# Side-chain substitutions in a minibinder against an Arcicella WxcM-like protein

Target, the WxcM-like protein (possibly a single domain of it): MAKLIILPQFIDERGELTVVENLFPHNYKSVCFIKNADGFVRERESKKKSHQALICINGSVDVSVKLNGKIQTYTLSSSNQCLLLKPEEWNILDNFKNNAILLVASNENYAIGDL

Starting design, a 68-residue minibinder: MKKIKRIKLLLVNEDELEKYTKELFDSLIEDPEEEDVKEVDLGDDDIEVFNFEDAKFILIAVEEEDEE

Folding the sequences together gives this model.
């Protein structure tokens, strides 16, 4: 089941520093940024043995997660919100708004077709 | 109303979190000389990828523009 957590941040008038702690049993091996996606939907198949952390740095995005026939939808609208996806969770990224930028951190390197 | 000037990514292999304070943010924003700092391209591409050997922590520094 996906889990929503709150990340530590330092914030001032210049911006923010967000800390993504070691949230997986494995170290991170990739970070991907999805940008310029307002109005588009991205369906992502589950990846075996891949853990992912999703953080919406700007704007907002909806993440729908399906596992064992159950669907849950999370709205990421603050940069301190992190959605943890377990291996093999199917998901849809939808409703990118306000020039959303979504960060995806993973314990595996990015391969073509992963996003 | 948030307008982003820069996004910087710092990959950390230290065991401690003590370095996410104001001082680290100041360093990342004002003088990012560190080779481990990666700046995100805010241009036209819809996906940007950073692959690396590993990192224990990821620090994300977002610098906001003044609108006026």
């Amino acid at each position: 089941m996906a889990k929503l957590i709150i990340l530590p941040q330092f914030i001032d008038e210049r911006g923010e520093l967000t800390v993504v702690e070691n949230l997986f049993p494995h170290n991170y091996k990739s970070v991907c940024f999805i940008k310029n996606a307002d109005g588009f939907v991205r369906e992502r198949e589950s990846k075996k043995k891949s853990h992912q952390a999703l953080i919406c740095i700007n704007g907002s995005v909806d993440v729908s997660v399906k596992l064992n026939g159950k669907i849950q939808t999370y709205t990421l609208s603050s940069s301190n919100q992190c959605l943890l996806l377990k291996p093999e969770e199917w998901n849809i990224l939808d409703n990118f708004k306000n020039n959303a930028i979504l960060l995806v951190a993973s314990n595996e390197n990015y391969a073509i077709g992963d996003l | 109303m948030k307008k982003i000037k820069r996004i910087k990514l710092l990959l950390v292999n230290e065991d401690e979190l003590e370095k996410y304070t104001k001082e680290l943010f100041d360093s990342l924003i004002e003088d990012p000389e560190e080779e481990d700092v990666k700046e995100v391209d805010l241009g036209d591409d819809d996906i940007e990828v950073f692959n690396f050997e590993d990192a224990k922590f990821i620090l994300i520094a977002v610098e906001e523009e003044d609108e006026e």

In the starting model, the binder's third strand pairs with the target's Val31–Lys35 stretch, and its fourth runs along target Arg14–Val20. A binder helix lies against target Phe10, Arg14 and Leu17. All structures are computed, and the effect of each change is inferred from a prediction rather than measured.

Each round makes several substitutions in the incumbent, the best design so far. They are carried forward only if the variant replaces it.

## Round 1: L28F, F52K, K56I

Together, L28F, F52K and K56I are predicted to disfavor binding. The binder's loop residue Phe52 lies across target Tyr28–Val31, whereas lysine keeps only the backbone hydrogen bond to Lys29. Losing this aromatic cover probably outweighs the closer contact between binder helix residue Phe28 and target Leu17.

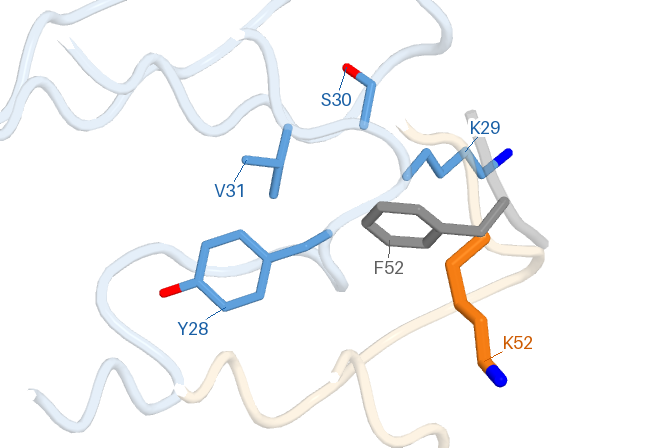
F52K beside target Tyr28–Val31, with the old side chain gray, the new one orange and target residues blue. Here and below, any dashes link polar atoms that lie close in one sampled model; the discussion ignores those that don't recur across predictions.

## Round 2: E16N, D54E

The model suggests that E16N and D54E leave binding unchanged. Binder loop position 16 stays off the target. In another loop, the longer Glu54 fits less closely against target Asn27 but keeps the hydrogen bond, as either carboxylate can.

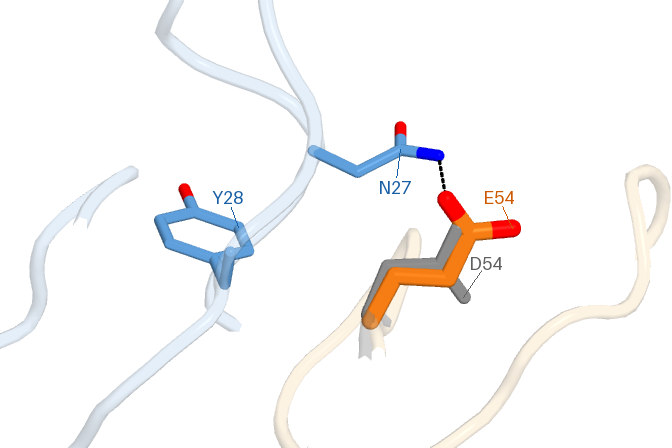
D54E near target Asn27 and Tyr28.

## Round 3: I7G, Y20R, L28E, E48S

Relative to the incumbent, I7G, Y20R, L28E and E48S make the predicted interaction much weaker. Glycine removes the first-strand side chain resting on target Phe33, and Glu28 abandons a marginal contact with target Leu17. Binder Ser48 preserves strand pairing and Arg20 stays off the target, leaving lost hydrophobic contact as a plausible cause.

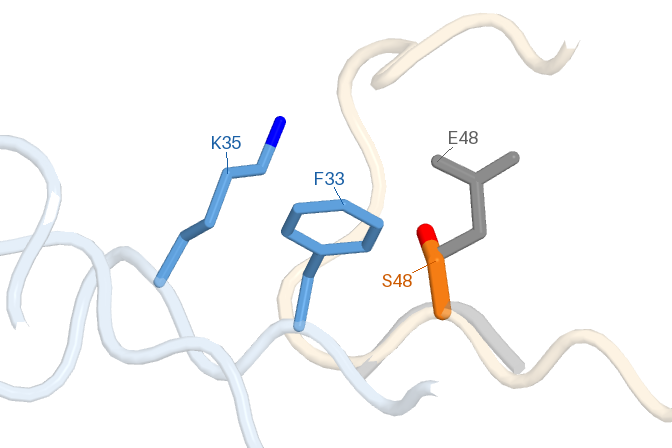
E48S near target Phe33 and Lys35.

## Round 4: D41I, L42Y, L59V

The D41I, L42Y, L59V variant and the incumbent are predicted to bind about equally. Binder loop position 41 holds target Lys35 through its backbone, which isoleucine preserves, and Tyr42 settles against target Ile101. On the fourth strand, Val59 trades target Val19 for Leu17, one hydrophobic partner for another.

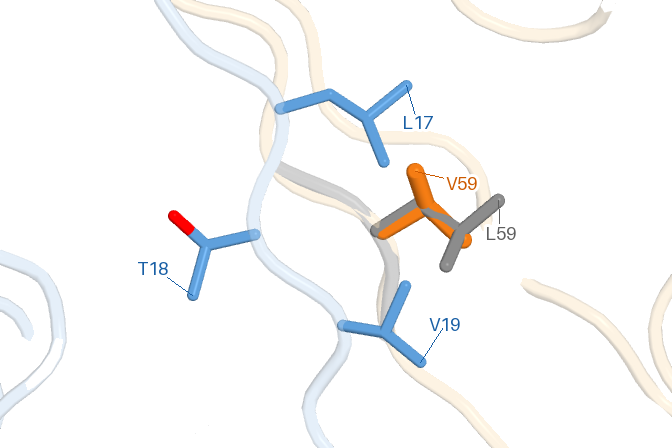
L59V beside target Leu17, Thr18 and Val19.

## Round 5: D36N, F57A

D36N and F57A are expected to improve binding, and this variant becomes the incumbent. Binder loop position 36 remains off the target, while fourth-strand Ala57 still touches target Glu21. A bulky ring may be unnecessary beside that carboxylate, and the binder helix gains contacts with target Pro8 and Leu17, but neither substitution is tested alone.

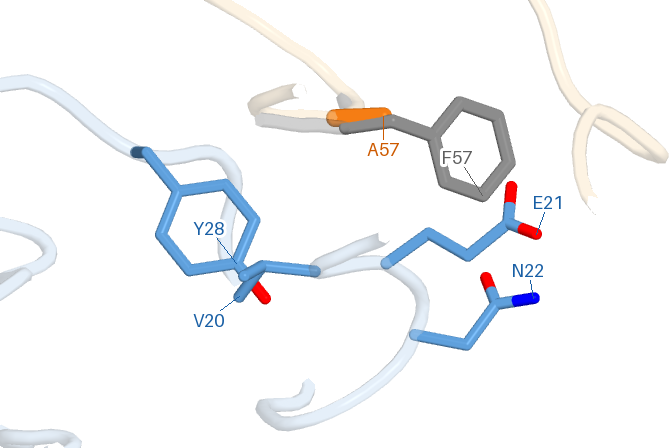
F57A among target Val20, Glu21, Asn22 and Tyr28.

## Round 6: E18D, L28E, F52L, A55L

The combination of E18D, L28E, F52L and A55L is likely a setback in predicted binding. Binder Leu52 touches target Lys29 and Ser30 but misses Tyr28 and Val31, again suggesting that the ring matters. In the binder helix, the shorter Asp18 loses target Pro8 and Glu28 leaves target Leu17. Binder Leu55 keeps its backbone bond to target Tyr28.

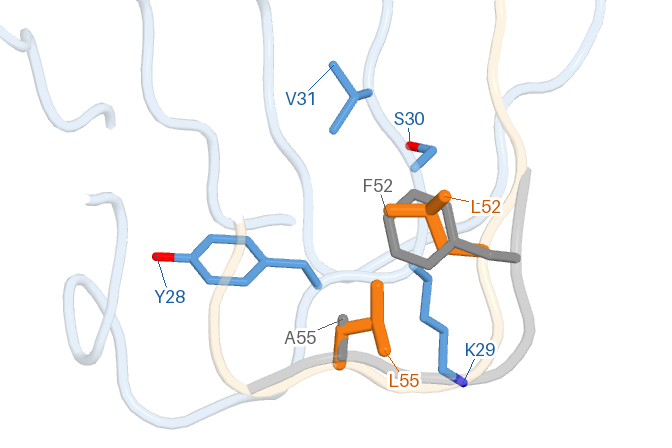
F52L and A55L beside target Tyr28–Val31.

## Round 7: L9V, L17V, I29L, E64L

L9V, L17V, I29L and E64L are predicted to favor binding and are carried forward. At the end of the fourth strand, Leu64 keeps the backbone bond to target Arg14 and the contact with Gly15, while removing a negative charge near target Glu16. Reduced repulsion may contribute. The other changes are conservative: binder Val9 retains target Phe33 but loses Val31, and helix positions 17 and 29 keep their partners.

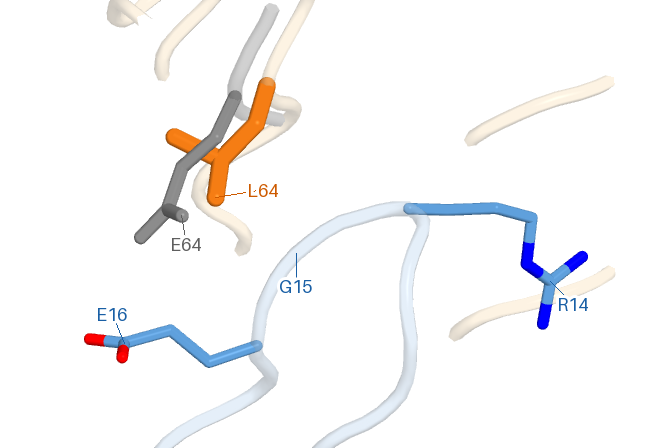
E64L beside target Arg14, Gly15 and Glu16.

## Round 8: I7S, L29V, E48D, N51F

The model suggests that I7S, L29V, E48D and N51F greatly weaken binding. Small, polar Ser7 loses target Phe33 and Ile57, echoing round 3, and binder Val29 no longer reaches target Arg14. On the third strand, Phe51 adds contact with target Ser30 but cannot reproduce asparagine's hydrogen bond to the target's Tyr110 backbone. A salt bridge from binder Asp48 to target Lys35 apparently cannot compensate.

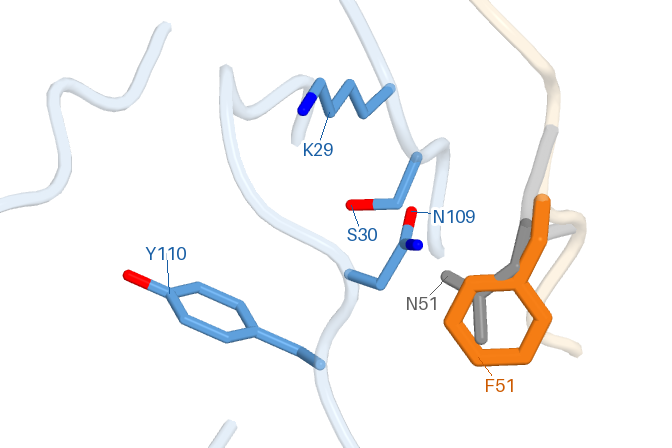
N51F among target Lys29, Ser30, Asn109 and Tyr110.

## Round 9: D45E, F50L, L59V, E63N

Relative to the incumbent, D45E, F50L, L59V and E63N make the predicted interaction neither stronger nor weaker. Binder Leu50 loses target Phe33 but stays paired with Val31, and binder Glu45 keeps its backbone bonds to target Lys35 and Asn36. Binder Val59 retains target Leu17, while Asn63 remains peripheral. The preserved main-chain bonds may explain this tolerance.

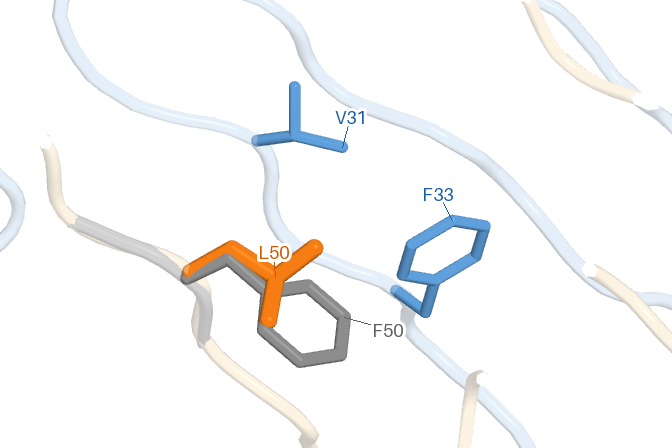
F50L beside target Val31 and Phe33.

## Round 10: K2R, I4E, K22V, F25D

The K2R, I4E, K22V, F25D variant is predicted to bind far more weakly than the incumbent. All the substituted positions disengage. Binder Phe25 spans target Phe10 and Arg14–Leu17, a partly nonpolar surface poorly suited to a short, charged aspartate. That loss probably dominates, although binder positions 2, 4 and 22 also release target Glu13, Asn58 and Phe10, respectively.

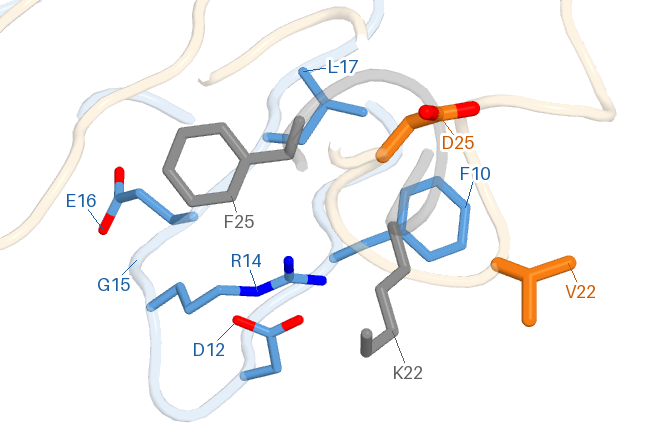
F25D and K22V near target Phe10, Asp12 and Arg14–Leu17.

## Round 11: I7V, G43L, E48K, A55L

I7V, G43L, E48K and A55L are expected to weaken binding. Binder Val7 keeps its hydrophobic partners, and Lys48 and Leu55 keep their backbone bonds. However, binder loop residues 43–45 lose their hydrogen bonds to target Asn36, perhaps because the loop needs glycine's flexibility. Binder Lys48 may also sit unfavorably near the like-charged target Lys35.

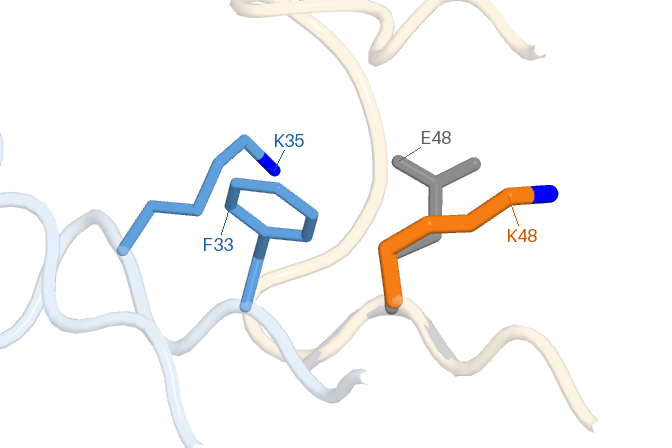
E48K near target Phe33 and Lys35.

## Round 12: E16N, E18Q, D54E

The set E16N, E18Q and D54E is likely neutral for predicted binding. Binder Gln18 removes a like charge near target Glu21 and adds Val19 to its Pro8 contact. Yet binder positions 16 and 18 both give up backbone bonds to that glutamate, so the effects may cancel. Binder Glu54 still bonds to target Asn27.

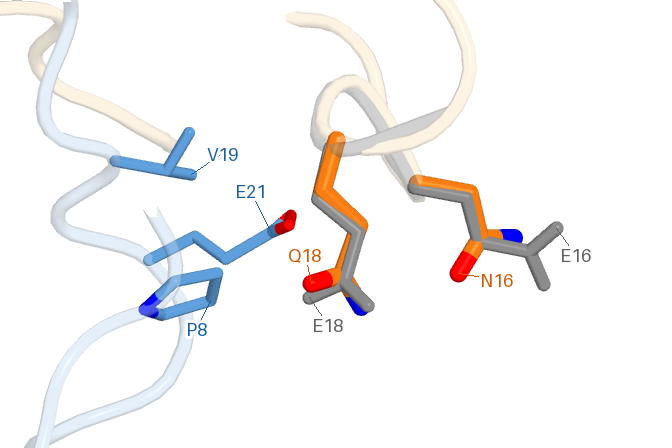
E18Q and E16N near target Pro8, Val19 and Glu21.

## Round 13: F25M, V49I

F25M and V49I are predicted to disfavor binding. Binder Met25 touches the same target residues as phenylalanine, and third-strand Ile49 extends beyond target Cys32 and Tyr110 to Ala111, Ile112 and Leu115. These contacts do not explain the decline. A flexible chain may replace the ring poorly, or isoleucine may crowd its site, since binder Asn51 loses close contact with target Tyr110.

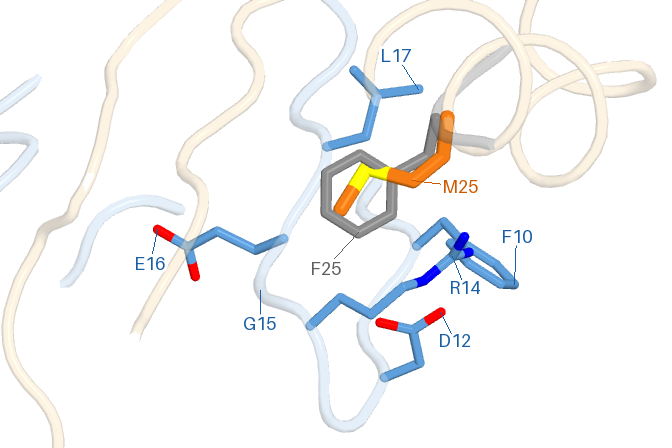
F25M near target Phe10, Asp12 and Arg14–Leu17.

## Round 14: A61P, E63L

The model suggests that A61P and E63L greatly weaken binding. Binder Pro61 gains contact with target Leu17, while Leu63 only grazes target Arg14, as glutamate did. Proline lacks an amide hydrogen and restricts the backbone, so it may strain the fourth strand. Binder Glu18 also disengages from target Pro8 and Glu21.

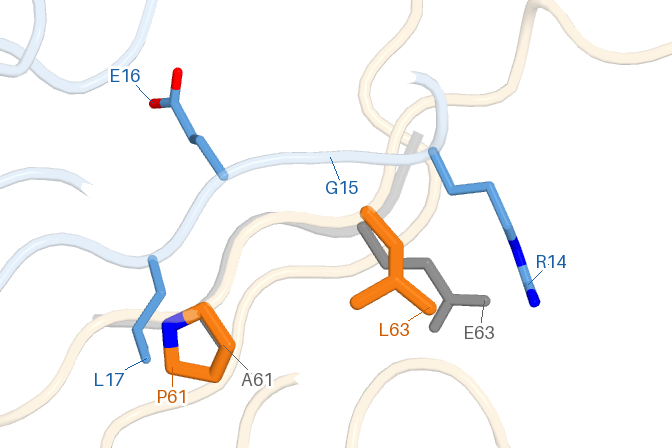
A61P and E63L along target Arg14–Leu17.

## Round 15: E18Q, E34D, D54E

Relative to the incumbent, E18Q, E34D and D54E make the predicted interaction stronger, and all are retained. Binder Gln18 again meets target Pro8 and Val19 without repelling Glu21, and binder Glu54 bonds to target Asn27. Unlike round 12, this variant keeps binder Glu16, whose backbone bond to target Glu21 may matter. It also introduces Asp34 in a loop away from the target, so the cause remains uncertain.

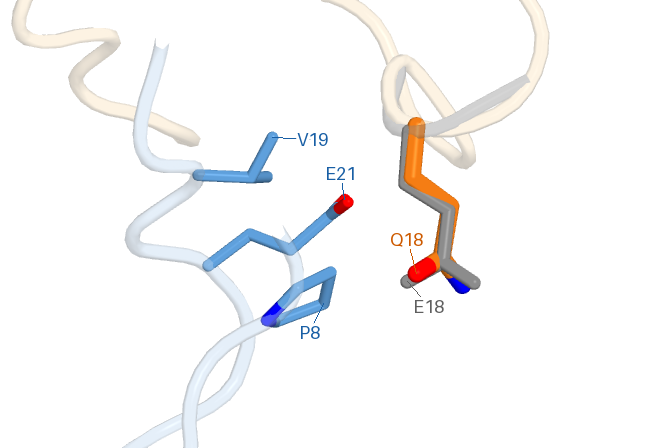
E18Q near target Pro8, Val19 and Glu21.

## Round 16: L28V, A55D

The L28V, A55D variant is predicted to bind far more weakly than the incumbent. Binder Asp55 loses the backbone bond to target Tyr28 that both alanine and leucine maintain, and neighboring hydrogen bonds to target Asn27 and Asn109 disappear. A carboxylate here may unsettle the start of the fourth strand. Binder Val28 also loses the slight contact with target Leu17.

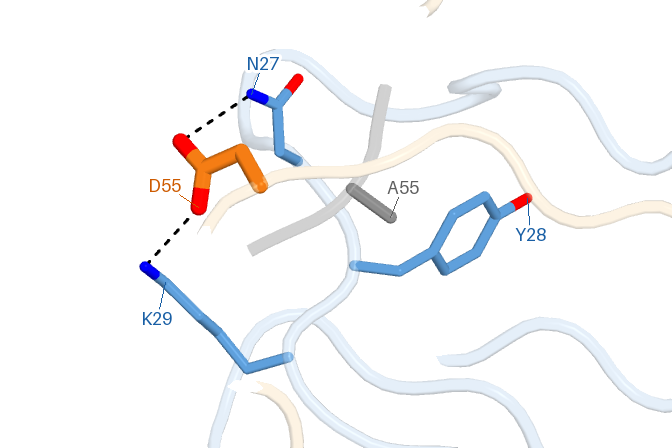
A55D near target Asn27, Tyr28 and Lys29.

## Round 17: F50P, L59Q

F50P and L59Q are expected to weaken binding greatly. Binder Pro50 still touches target Phe33 but loses the backbone bond to Val31, consistent with its missing amide hydrogen. Leucine kept that bond in round 9, suggesting that pairing matters more here than the ring. Polar Gln59 also loses target Leu17, retaining only Val19.

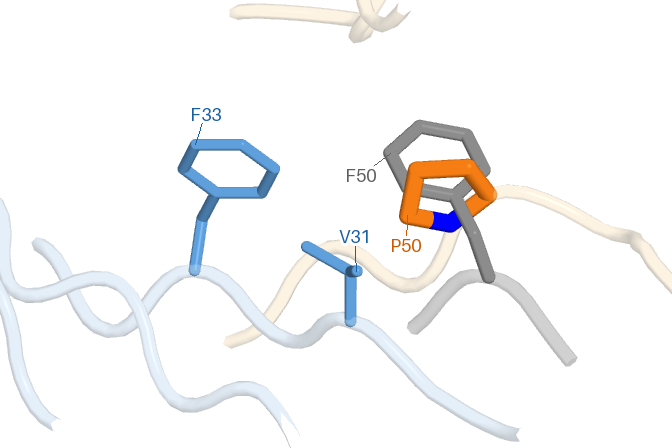
F50P beside target Val31 and Phe33.

## The resulting design

The best design overall comes from round 15 and carries L9V, L17V, E18Q, I29L, E34D, D36N, D54E, F57A and E64L. It is predicted to bind far better than the starting design, with a confidently modelled interface.

Final sequence: MKKIKRIKVLLVNEDEVQKYTKELFDSLLEDPEDENVKEVDLGDDDIEVFNFEEAKAILIAVELEDEE

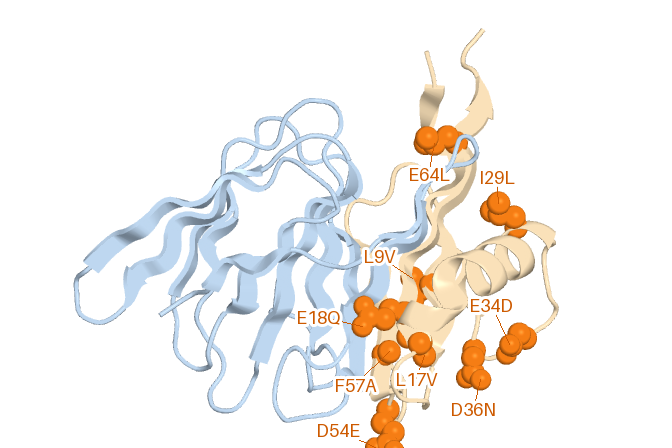
The final complex, with the target pale blue, the binder pale orange and side chains that differ from the start as orange spheres.

## What the target wants from a binder

The predictions favor continuous backbone pairing, through binder positions 46, 48, 50 and 52 on one side and 55, 58, 60, 62 and 64 on the other. They also favor a glycine at binder position 43, in the loop holding target Asn36.

Because substitutions come in groups, side-chain preferences are inferences. The models favor phenylalanine at binder position 25, over target Phe10 and Leu17, and at 52, over target Tyr28–Val31. Binder positions 7 and 59 suit branched hydrophobic residues, 49 and 55 suit valine and alanine, and 51 suits a hydrogen-bonding asparagine. Near the target's Glu16 and Glu21, the favored design places uncharged residues at 64, 18 and 57.

The changes to avoid, on these predictions, are proline in the pairing strands, aspartate at binder position 25 or 55, loss of the ring at 52, and glycine or serine at 7. Added contacts appear to offer little when they come at the expense of the backbone pairing or aromatic cover.